Interviewer: The target is tRNA lysidine(34) synthetase TilS from the Terrabacteria group, possibly a single domain of it: MENNNNVCRLLRNDYIEPLYIRTRKHGDKICSKGMTGHQKVKDIFIDKKIPMKDRDLWPIVVDATDTIIWIPGIKKSKIDKSNKEKYDIILKYY

The starting nanobody, numbered sequentially rather than by an antibody scheme, is: QVQLVESGGGLVQPGRSLRLSCAASGYTVSDFGSAWYRQAPGKQRELVASITRDGRTNYADSVKGRFTISRDNGKNTVYLQMNSLKPEDTAVYYCNVEAGIYWGQGTQVTVSS

Computed backbone of the complex, before any changes:
């Protein structure tokens, strides 16, 4: 229902604690919600017309294995839960 | 399509060793983090070991010094070497790649005298 990329809902069993925020790395990919396969973060920033000056500063949420869970405001991974599903935590981007 | 095939489980006596394998297809294990979880009957699934894309490892306290997670990128396979097995290690072991997104079917490990 919600296509709100400013909210990410997670079950604790679907990621490895802790979560942390970093900027993009070369070769970053996300398994995007609603798609098969992976998208390169580079291509997502191009498609979303993110200004070049912002791309290296944009927050990326990862789990302890350095797997991308959420690019706030931009894209959520397949582990994102809808507001109708059970979840343990909710993350918001303001 | 991503497929994970686990193997290497079985029935063993305490103190013995097993090596679990998780062979991936449709997915490159070196691009992402991987983990092993286990679930004993009547208990919640728990993290056993994890490995990051750049090779940093982490282990549950109950298995430190006995279990080793590793990855062979040439075979596209993640391993769990389990030494000095105890009855409390009895569980179904699951391979996970990419943070809860891809899971194997599980392989049974039973440690019993």
């Amino acid at each position: 229902m919600e296509n709100n990329n400013n909210v990410c809902r997670l079950l604790r069993n679907d990621y490895i604690e802790p979560l942390y925020i970093r900027t993009r790395k070369h070769g970053d990919k996300i398994c995007s919600k609603g798609m098969t396969g992976h998208q390169k973060v580079k291509d997502i920033f191009i498609d979303k017309k993110i200004p070049m000056k912002d791309r290296d500063l944009w927050p990326i949420v990862v789990d302890a294995t350095d797997t991308i869970i959420w690019i706030p405001g931009i894209k959520k991974s397949k582990i994102d839960k809808s507001n109708k599903e059970k979840y343990d935590i909710i993350l918001k981007y303001y | 399509q991503v497929q994970l095939v686990e193997s290497g489980g079985g029935l063993v006596q305490p103190g013995r060793s097993l090596r679990l394998s998780c062979a991936a297809s449709g997915y490159t294990v070196s691009d992402f983090g991987s983990a092993w979880y286990r679930q004993a009957p009547g208990k919640q699934r728990e993290l056993v070991a994890s490995i990051t894309r750049d090779g940093r490892t982490n282990y549950a306290d109950s298995v430190k010094g006995r279990f080793t997670i590793s990855r062979d990128n040439g075979k596209n396979t993640v391993y769990l070497q389990m030494n000095s097995l105890k009855p409390e290690d009895t569980a179904v072991y699951y391979c996970n790649v990419e943070a809860g997104i891809y899971w194997g079917q599980g392989t049974q490990v039973t440690v019993s005298s």

Designer: Every structure and outcome here comes from comparing computed models, and none is measured.

Interviewer: In CDR3, the binder's Ile101 rests against the target's Cys31, Lys78 and Ile79. After I101V, how does binding compare with the starting design, our template?

Designer: Predicted binding is comparable, so the template stays. Valine keeps Cys31 and Lys78 but loses Ile79, suggesting that this last contact adds little.

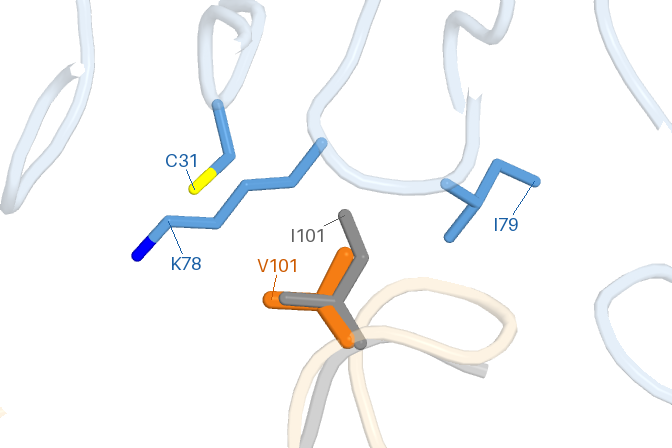
I101V near Cys31, Lys78 and Ile79, with the old side chain in gray, the new one in orange and target residues in blue. Each close-up shows one of several predicted models, with close polar atoms joined by dashes; the text follows the consensus of the predictions, so the two can differ.

Interviewer: I51L/I101W changes that isoleucine along with CDR2's Ile51, which grazes the target's Thr65. Does the binder become less sticky?

Designer: Yes, it is predicted to, and the model finds no reliable binding arrangement. Tryptophan may be too bulky, but either swap could be responsible.

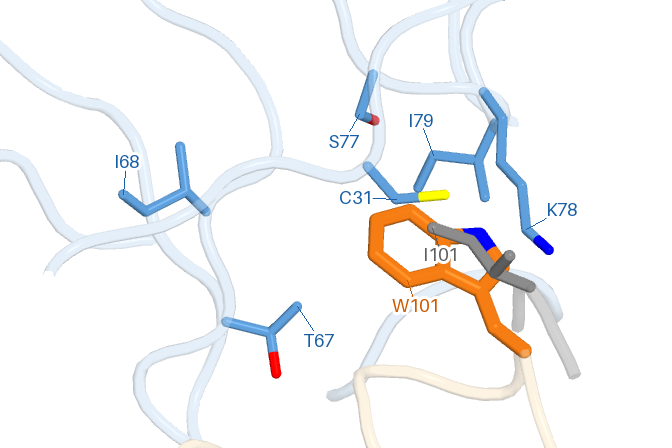
I101W with the target's Cys31, Lys78, Ile79 and nearby residues.

Interviewer: Phe32 in CDR1 lies against the target's Lys29 and His38. How would F32W change engagement?

Designer: It weakens predicted engagement and leaves the docking uncertain. The larger double ring may not fit between those residues.

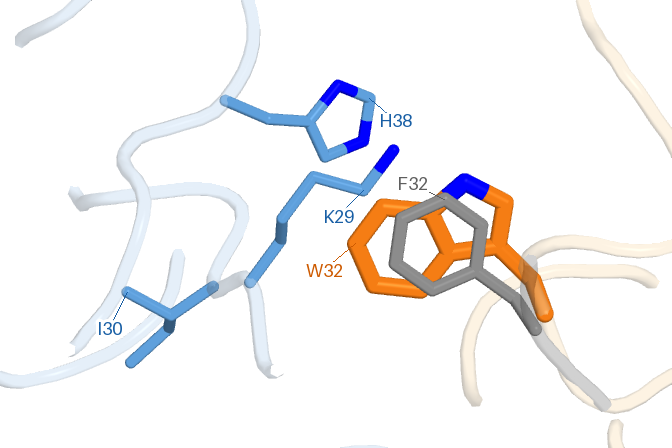
F32W with the target's Lys29, Ile30 and His38.

Interviewer: The binder's Gly33 just brushes the target's Thr65 and Thr67. How does G33P compare with the template?

Designer: It is expected to bind worse, with no dependable placement. Proline restricts the backbone and removes its amide hydrogen, either of which could disturb CDR1.

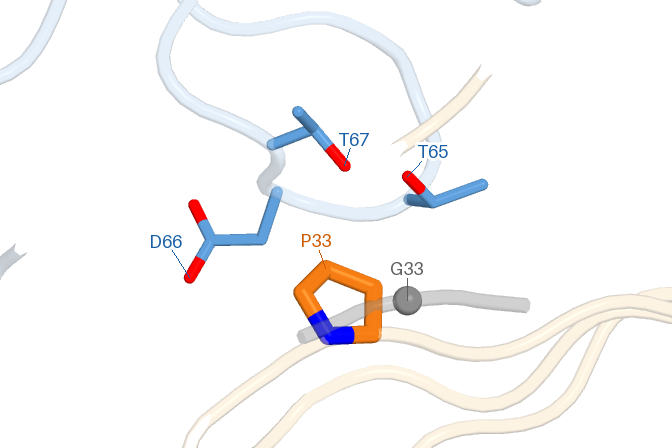
G33P with the target's Thr65, Asp66 and Thr67.

Interviewer: Arg53 in CDR2 forms a salt bridge with the target's Asp28, though it sits near the like-charged Arg22. Ala99 in CDR3 touches the target's Thr67. Is R53N/A99I less sticky?

Designer: Yes, in the prediction, and its position is unclear. Asparagine gives up the charge needed for that bridge and isoleucine adds bulk, but their effects can't be separated.

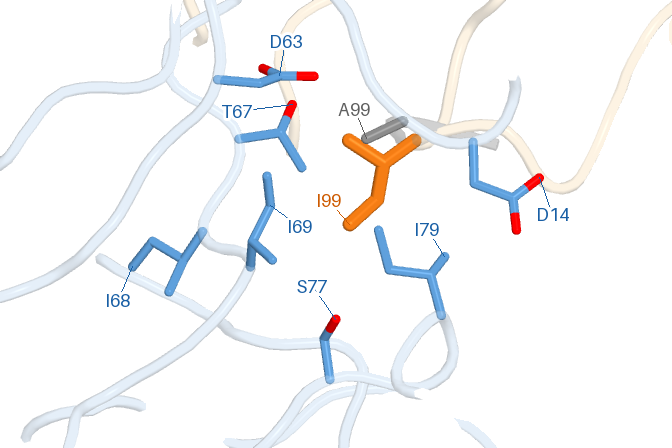
A99I with the target's Asp14, Thr67, Ile69 and nearby residues.

Interviewer: Thr52 in CDR2 contacts the target's Thr65. What does T52I do to engagement?

Designer: Modelled engagement weakens, without a convincing complex. A purely hydrocarbon side chain may suit this polar target loop poorly.

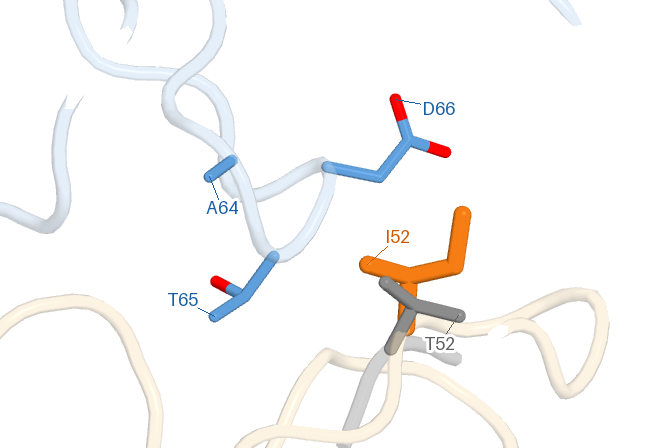
T52I with the target's Ala64, Thr65 and Asp66.

Interviewer: S50N/A99I again replaces the alanine on the target's Thr67, now with CDR2's Ser50, which skims the target's Ile16 and Thr65. How does it compare?

Designer: Predicted binding is worse, and the docking is unresolved. Both variants carrying Ile99 fall behind, which hints at crowding there, though neither tests it alone.

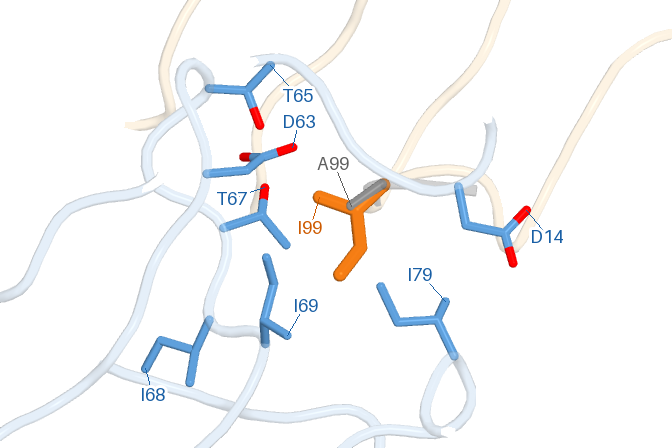
A99I with the target's Asp63, Thr65, Thr67 and nearby residues.

Interviewer: F32Y adds a hydroxyl to the binder's ring beside the target's Lys29 and His38. Does stickiness drop?

Designer: Yes, by the model, which cannot place the binder with confidence. Together with tryptophan, this suggests little room beyond the phenyl ring.

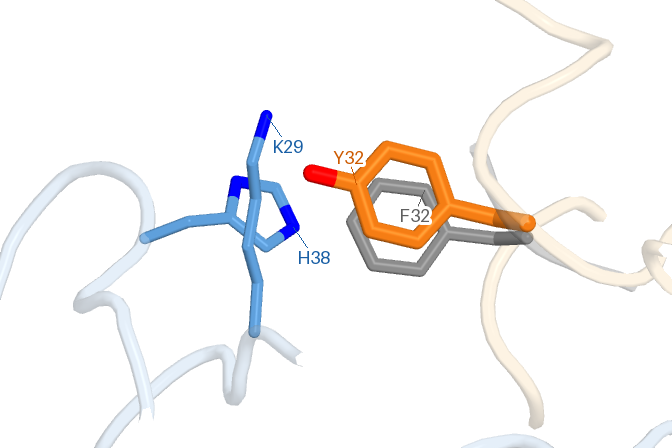
F32Y with the target's Lys29 and His38.

Interviewer: How would T52M, replacing the threonine against the target's Thr65, affect engagement?

Designer: It is predicted to weaken it, again with no trustworthy arrangement. Methionine's flexibility apparently doesn't make a greasy side chain acceptable here.

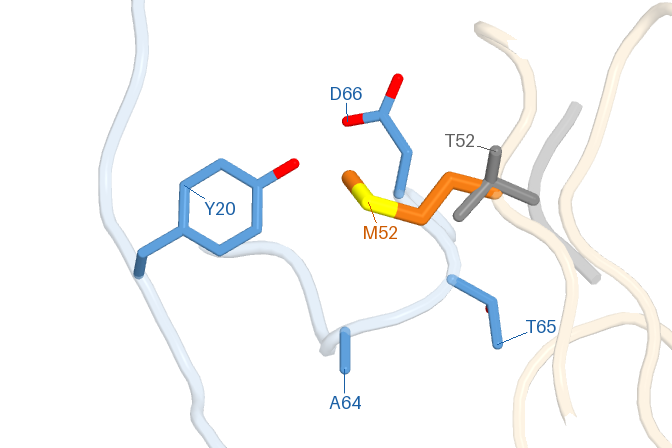
T52M with the target's Tyr20, Ala64, Thr65 and Asp66.

Interviewer: And with T52H at that same contact with Thr65, how does binding compare?

Designer: It is predicted to be far better, and this variant becomes the template. His52 lies against both Thr65 and Asp66 of the target. The binder's Arg53 also gains contact with Asp66 and a backbone-to-backbone hydrogen bond with Thr65. A compact polar ring probably suits this loop and helps seat CDR2 along it.

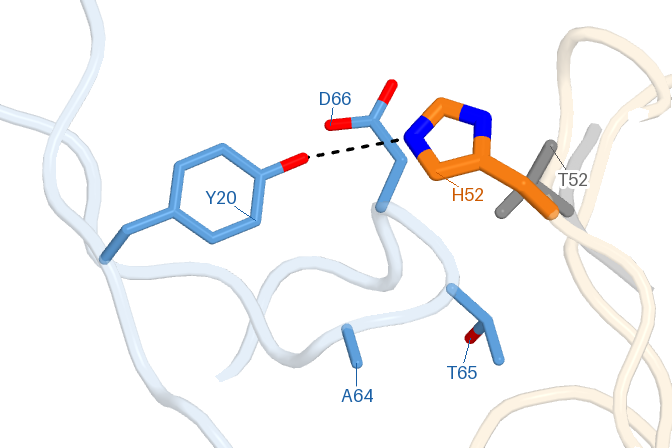
T52H with the target's Tyr20, Ala64, Thr65 and Asp66.

Interviewer: Glu98 in CDR3 hydrogen-bonds to the target's His38 and presses against it and Thr67. Does E98G make the binder less sticky?

Designer: No, it is predicted to be stickier, and it joins His52 in the template. Gly98 hardly reaches Thr67, but CDR1 gains: Asp31 packs against the target's Lys29, Phe32 meets Cys31, and Gly33's backbone hydrogen-bonds to Thr67. The binder does lose Tyr27's packing against His38 and Arg53's hydrogen bond to the His26 backbone. Removing the acidic side chain may let CDR1 settle closer.

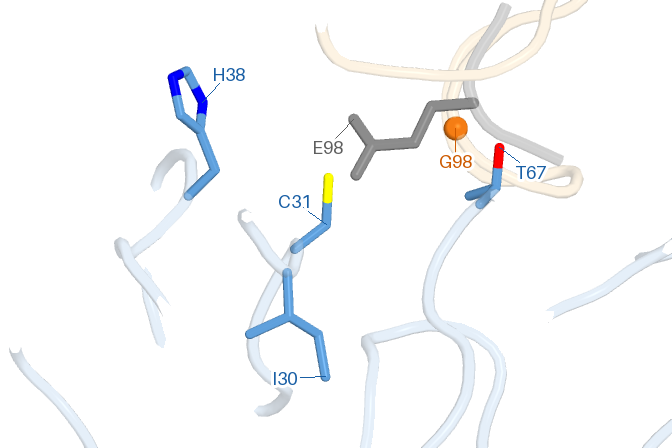
E98G with the target's Ile30, Cys31, His38 and Thr67.

Interviewer: The binder's Asp31 has a salt bridge to the target's Lys29, and Ala99 still touches Thr67. How would D31W/A99K change engagement?

Designer: Predicted engagement weakens. Trp31 lies against the target's Lys29 and His38 but cannot form the bridge, Phe32 loses His38, and Lys99 finds no stable partner. The missing charge pair could matter, though either swap may contribute.

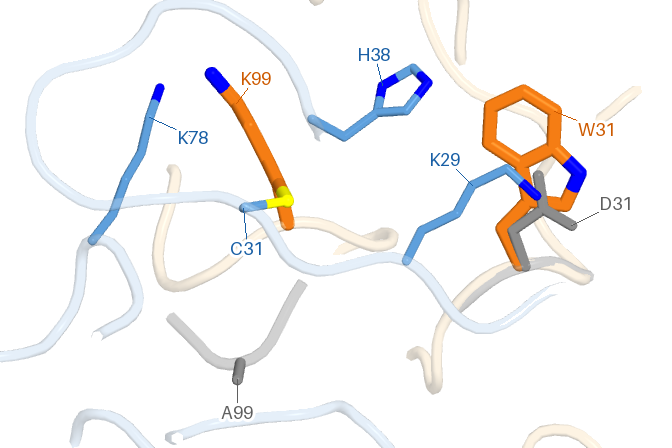
D31W/A99K with the target's Lys29, Cys31, His38 and Lys78, the old binder laid onto the new pose.

Interviewer: D31Q changes only that partner of the target's Lys29. How does it compare with the template?

Designer: It is expected to bind far worse. Gln31 still touches Lys29 and hydrogen-bonds to it. The binder's Tyr27 even gains Cys31, Phe32 gains Thr67, and Tyr102 hydrogen-bonds to the target's Gly37 backbone. These additions apparently cannot replace a negative charge facing the lysine.

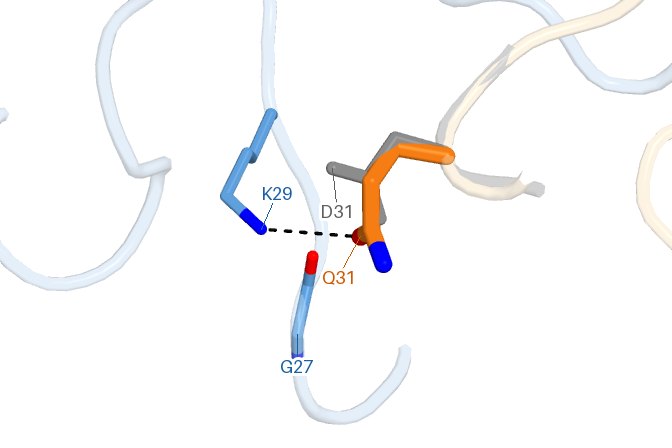
D31Q with the target's Gly27 and Lys29.

Interviewer: The binder's His52 rests on the target's Thr65 and Asp66. Is H52Y less sticky?

Designer: Yes, far less in the prediction, with no credible docking. An aromatic ring alone seems insufficient, so histidine's smaller size or its ring nitrogens probably matter.

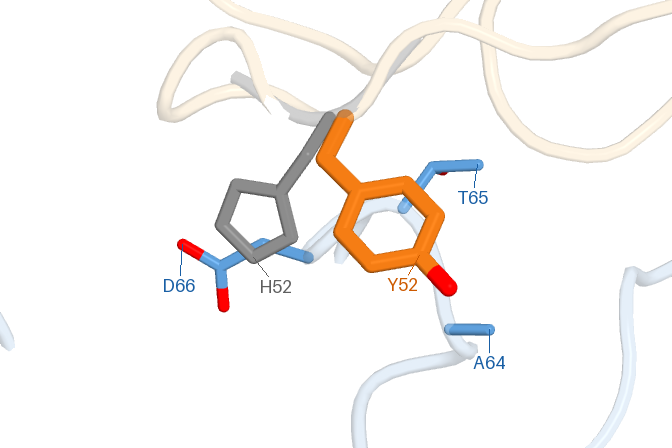
H52Y with the target's Ala64, Thr65 and Asp66.

Interviewer: Tyr27 in CDR1 now only grazes the target's His38, while Gly100 in CDR3 shares a backbone hydrogen bond with the target's Asp14. How would Y27F/G100S change engagement?

Designer: It strengthens predicted engagement, and both swaps enter the template. Ser100 keeps the backbone bond, nestles against Asp14 and adds hydrogen bonds to its side chain and backbone. Ala99 trades Thr67 for the target's Tyr15, while Phe27 remains marginal at His38. Serine's hydroxyl is the likelier explanation, but neither swap is tested alone.

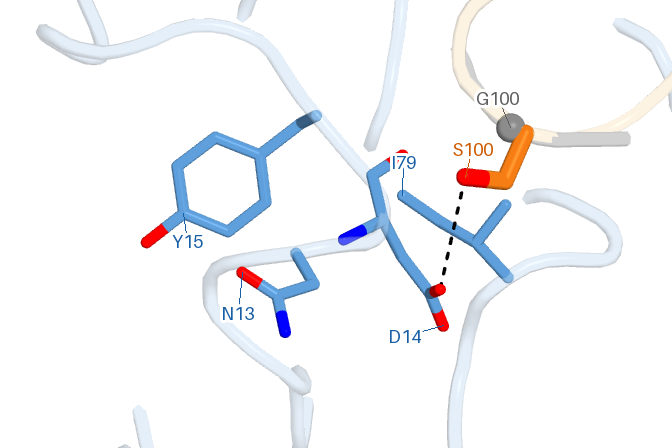
G100S with the target's Asn13, Asp14, Tyr15 and Ile79.

Interviewer: The binder's Gly98 has only a faint contact with the target's Thr67. How does G98D compare?

Designer: Predicted binding is far worse. Asp98 hydrogen-bonds to the target's His38, and the binder's Tyr102 shifts from Cys31 to His38. Phe32 also loses Cys31, and Ala99 loses Tyr15. As with glutamate, an acidic side chain here seems to gain a hydrogen bond at the expense of the surrounding fit.

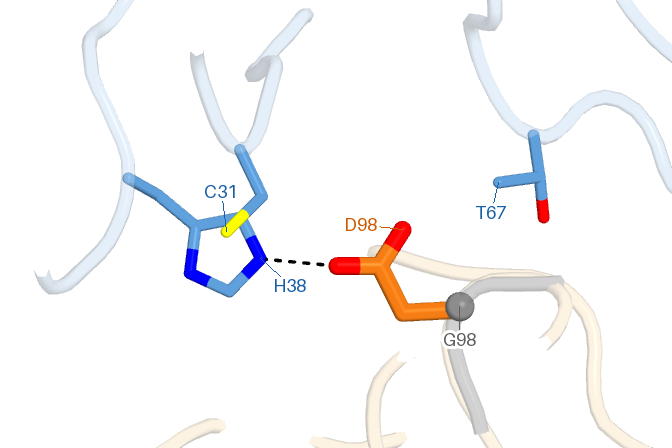
G98D with the target's Cys31, His38 and Thr67.

Interviewer: The binder's Phe32 now touches the target's Lys29, Cys31 and His38. Does F32I reduce stickiness?

Designer: Yes, the predicted drop is large. Ile32 keeps only His38. A branched side chain probably cannot span the surface that the flat phenyl ring covers.

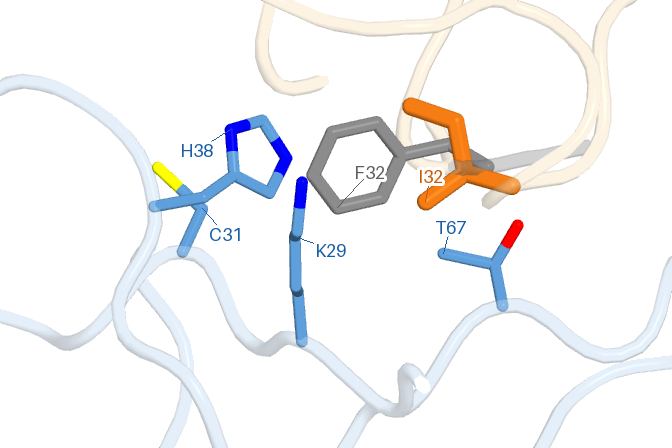
F32I with the target's Lys29, Cys31, His38 and Thr67.

Interviewer: Which design comes out best overall?

Designer: The template carrying Y27F/T52H/E98G/G100S. It has a confidently modelled interface and is predicted to bind far better than the starting design.

Its sequence is: QVQLVESGGGLVQPGRSLRLSCAASGFTVSDFGSAWYRQAPGKQRELVASIHRDGRTNYADSVKGRFTISRDNGKNTVYLQMNSLKPEDTAVYYCNVGASIYWGQGTQVTVSS

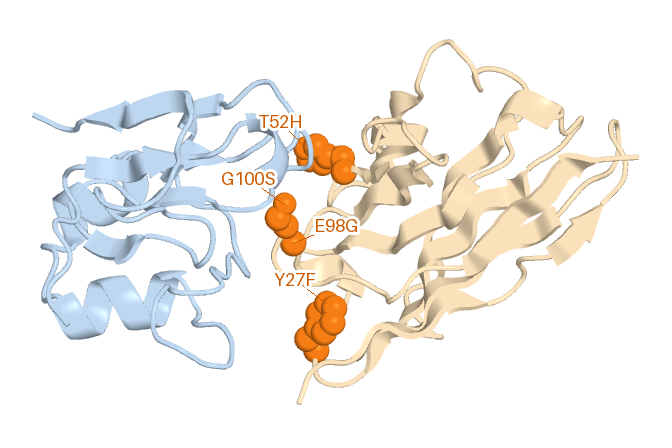
The final complex, with the target in pale blue, the binder in pale orange and the side chains that differ from the start as orange spheres.

Interviewer: What does this target want from a binder?

Designer: In CDR1, the predictions favor a negative charge at 31 facing the target's Lys29, and phenylalanine at 32 across Lys29, Cys31 and His38. Glycine at 33 offers its backbone to Thr67.

In CDR2, they favor histidine at 52 against the target's Thr65 and Asp66. Beside it, Arg53 forms salt bridges with Asp28 and Asp66, though its contribution is never isolated. The framework's Leu47 rests on the target's Ile16.

In CDR3, they favor glycine at 98, probably a small residue at 99 near the target's Tyr15, and probably serine at 100 for hydrogen bonding to Asp14. Isoleucine or valine serves at 101 against Cys31 and Lys78, with Tyr102 also touching Cys31.

They argue against losing the charge at 31, putting tryptophan, tyrosine or isoleucine at 32, proline at 33, isoleucine, methionine or tyrosine at 52, or an acidic side chain at 98. An extra hydrogen bond seems worthwhile only when it leaves the neighboring packing and charge pairs intact.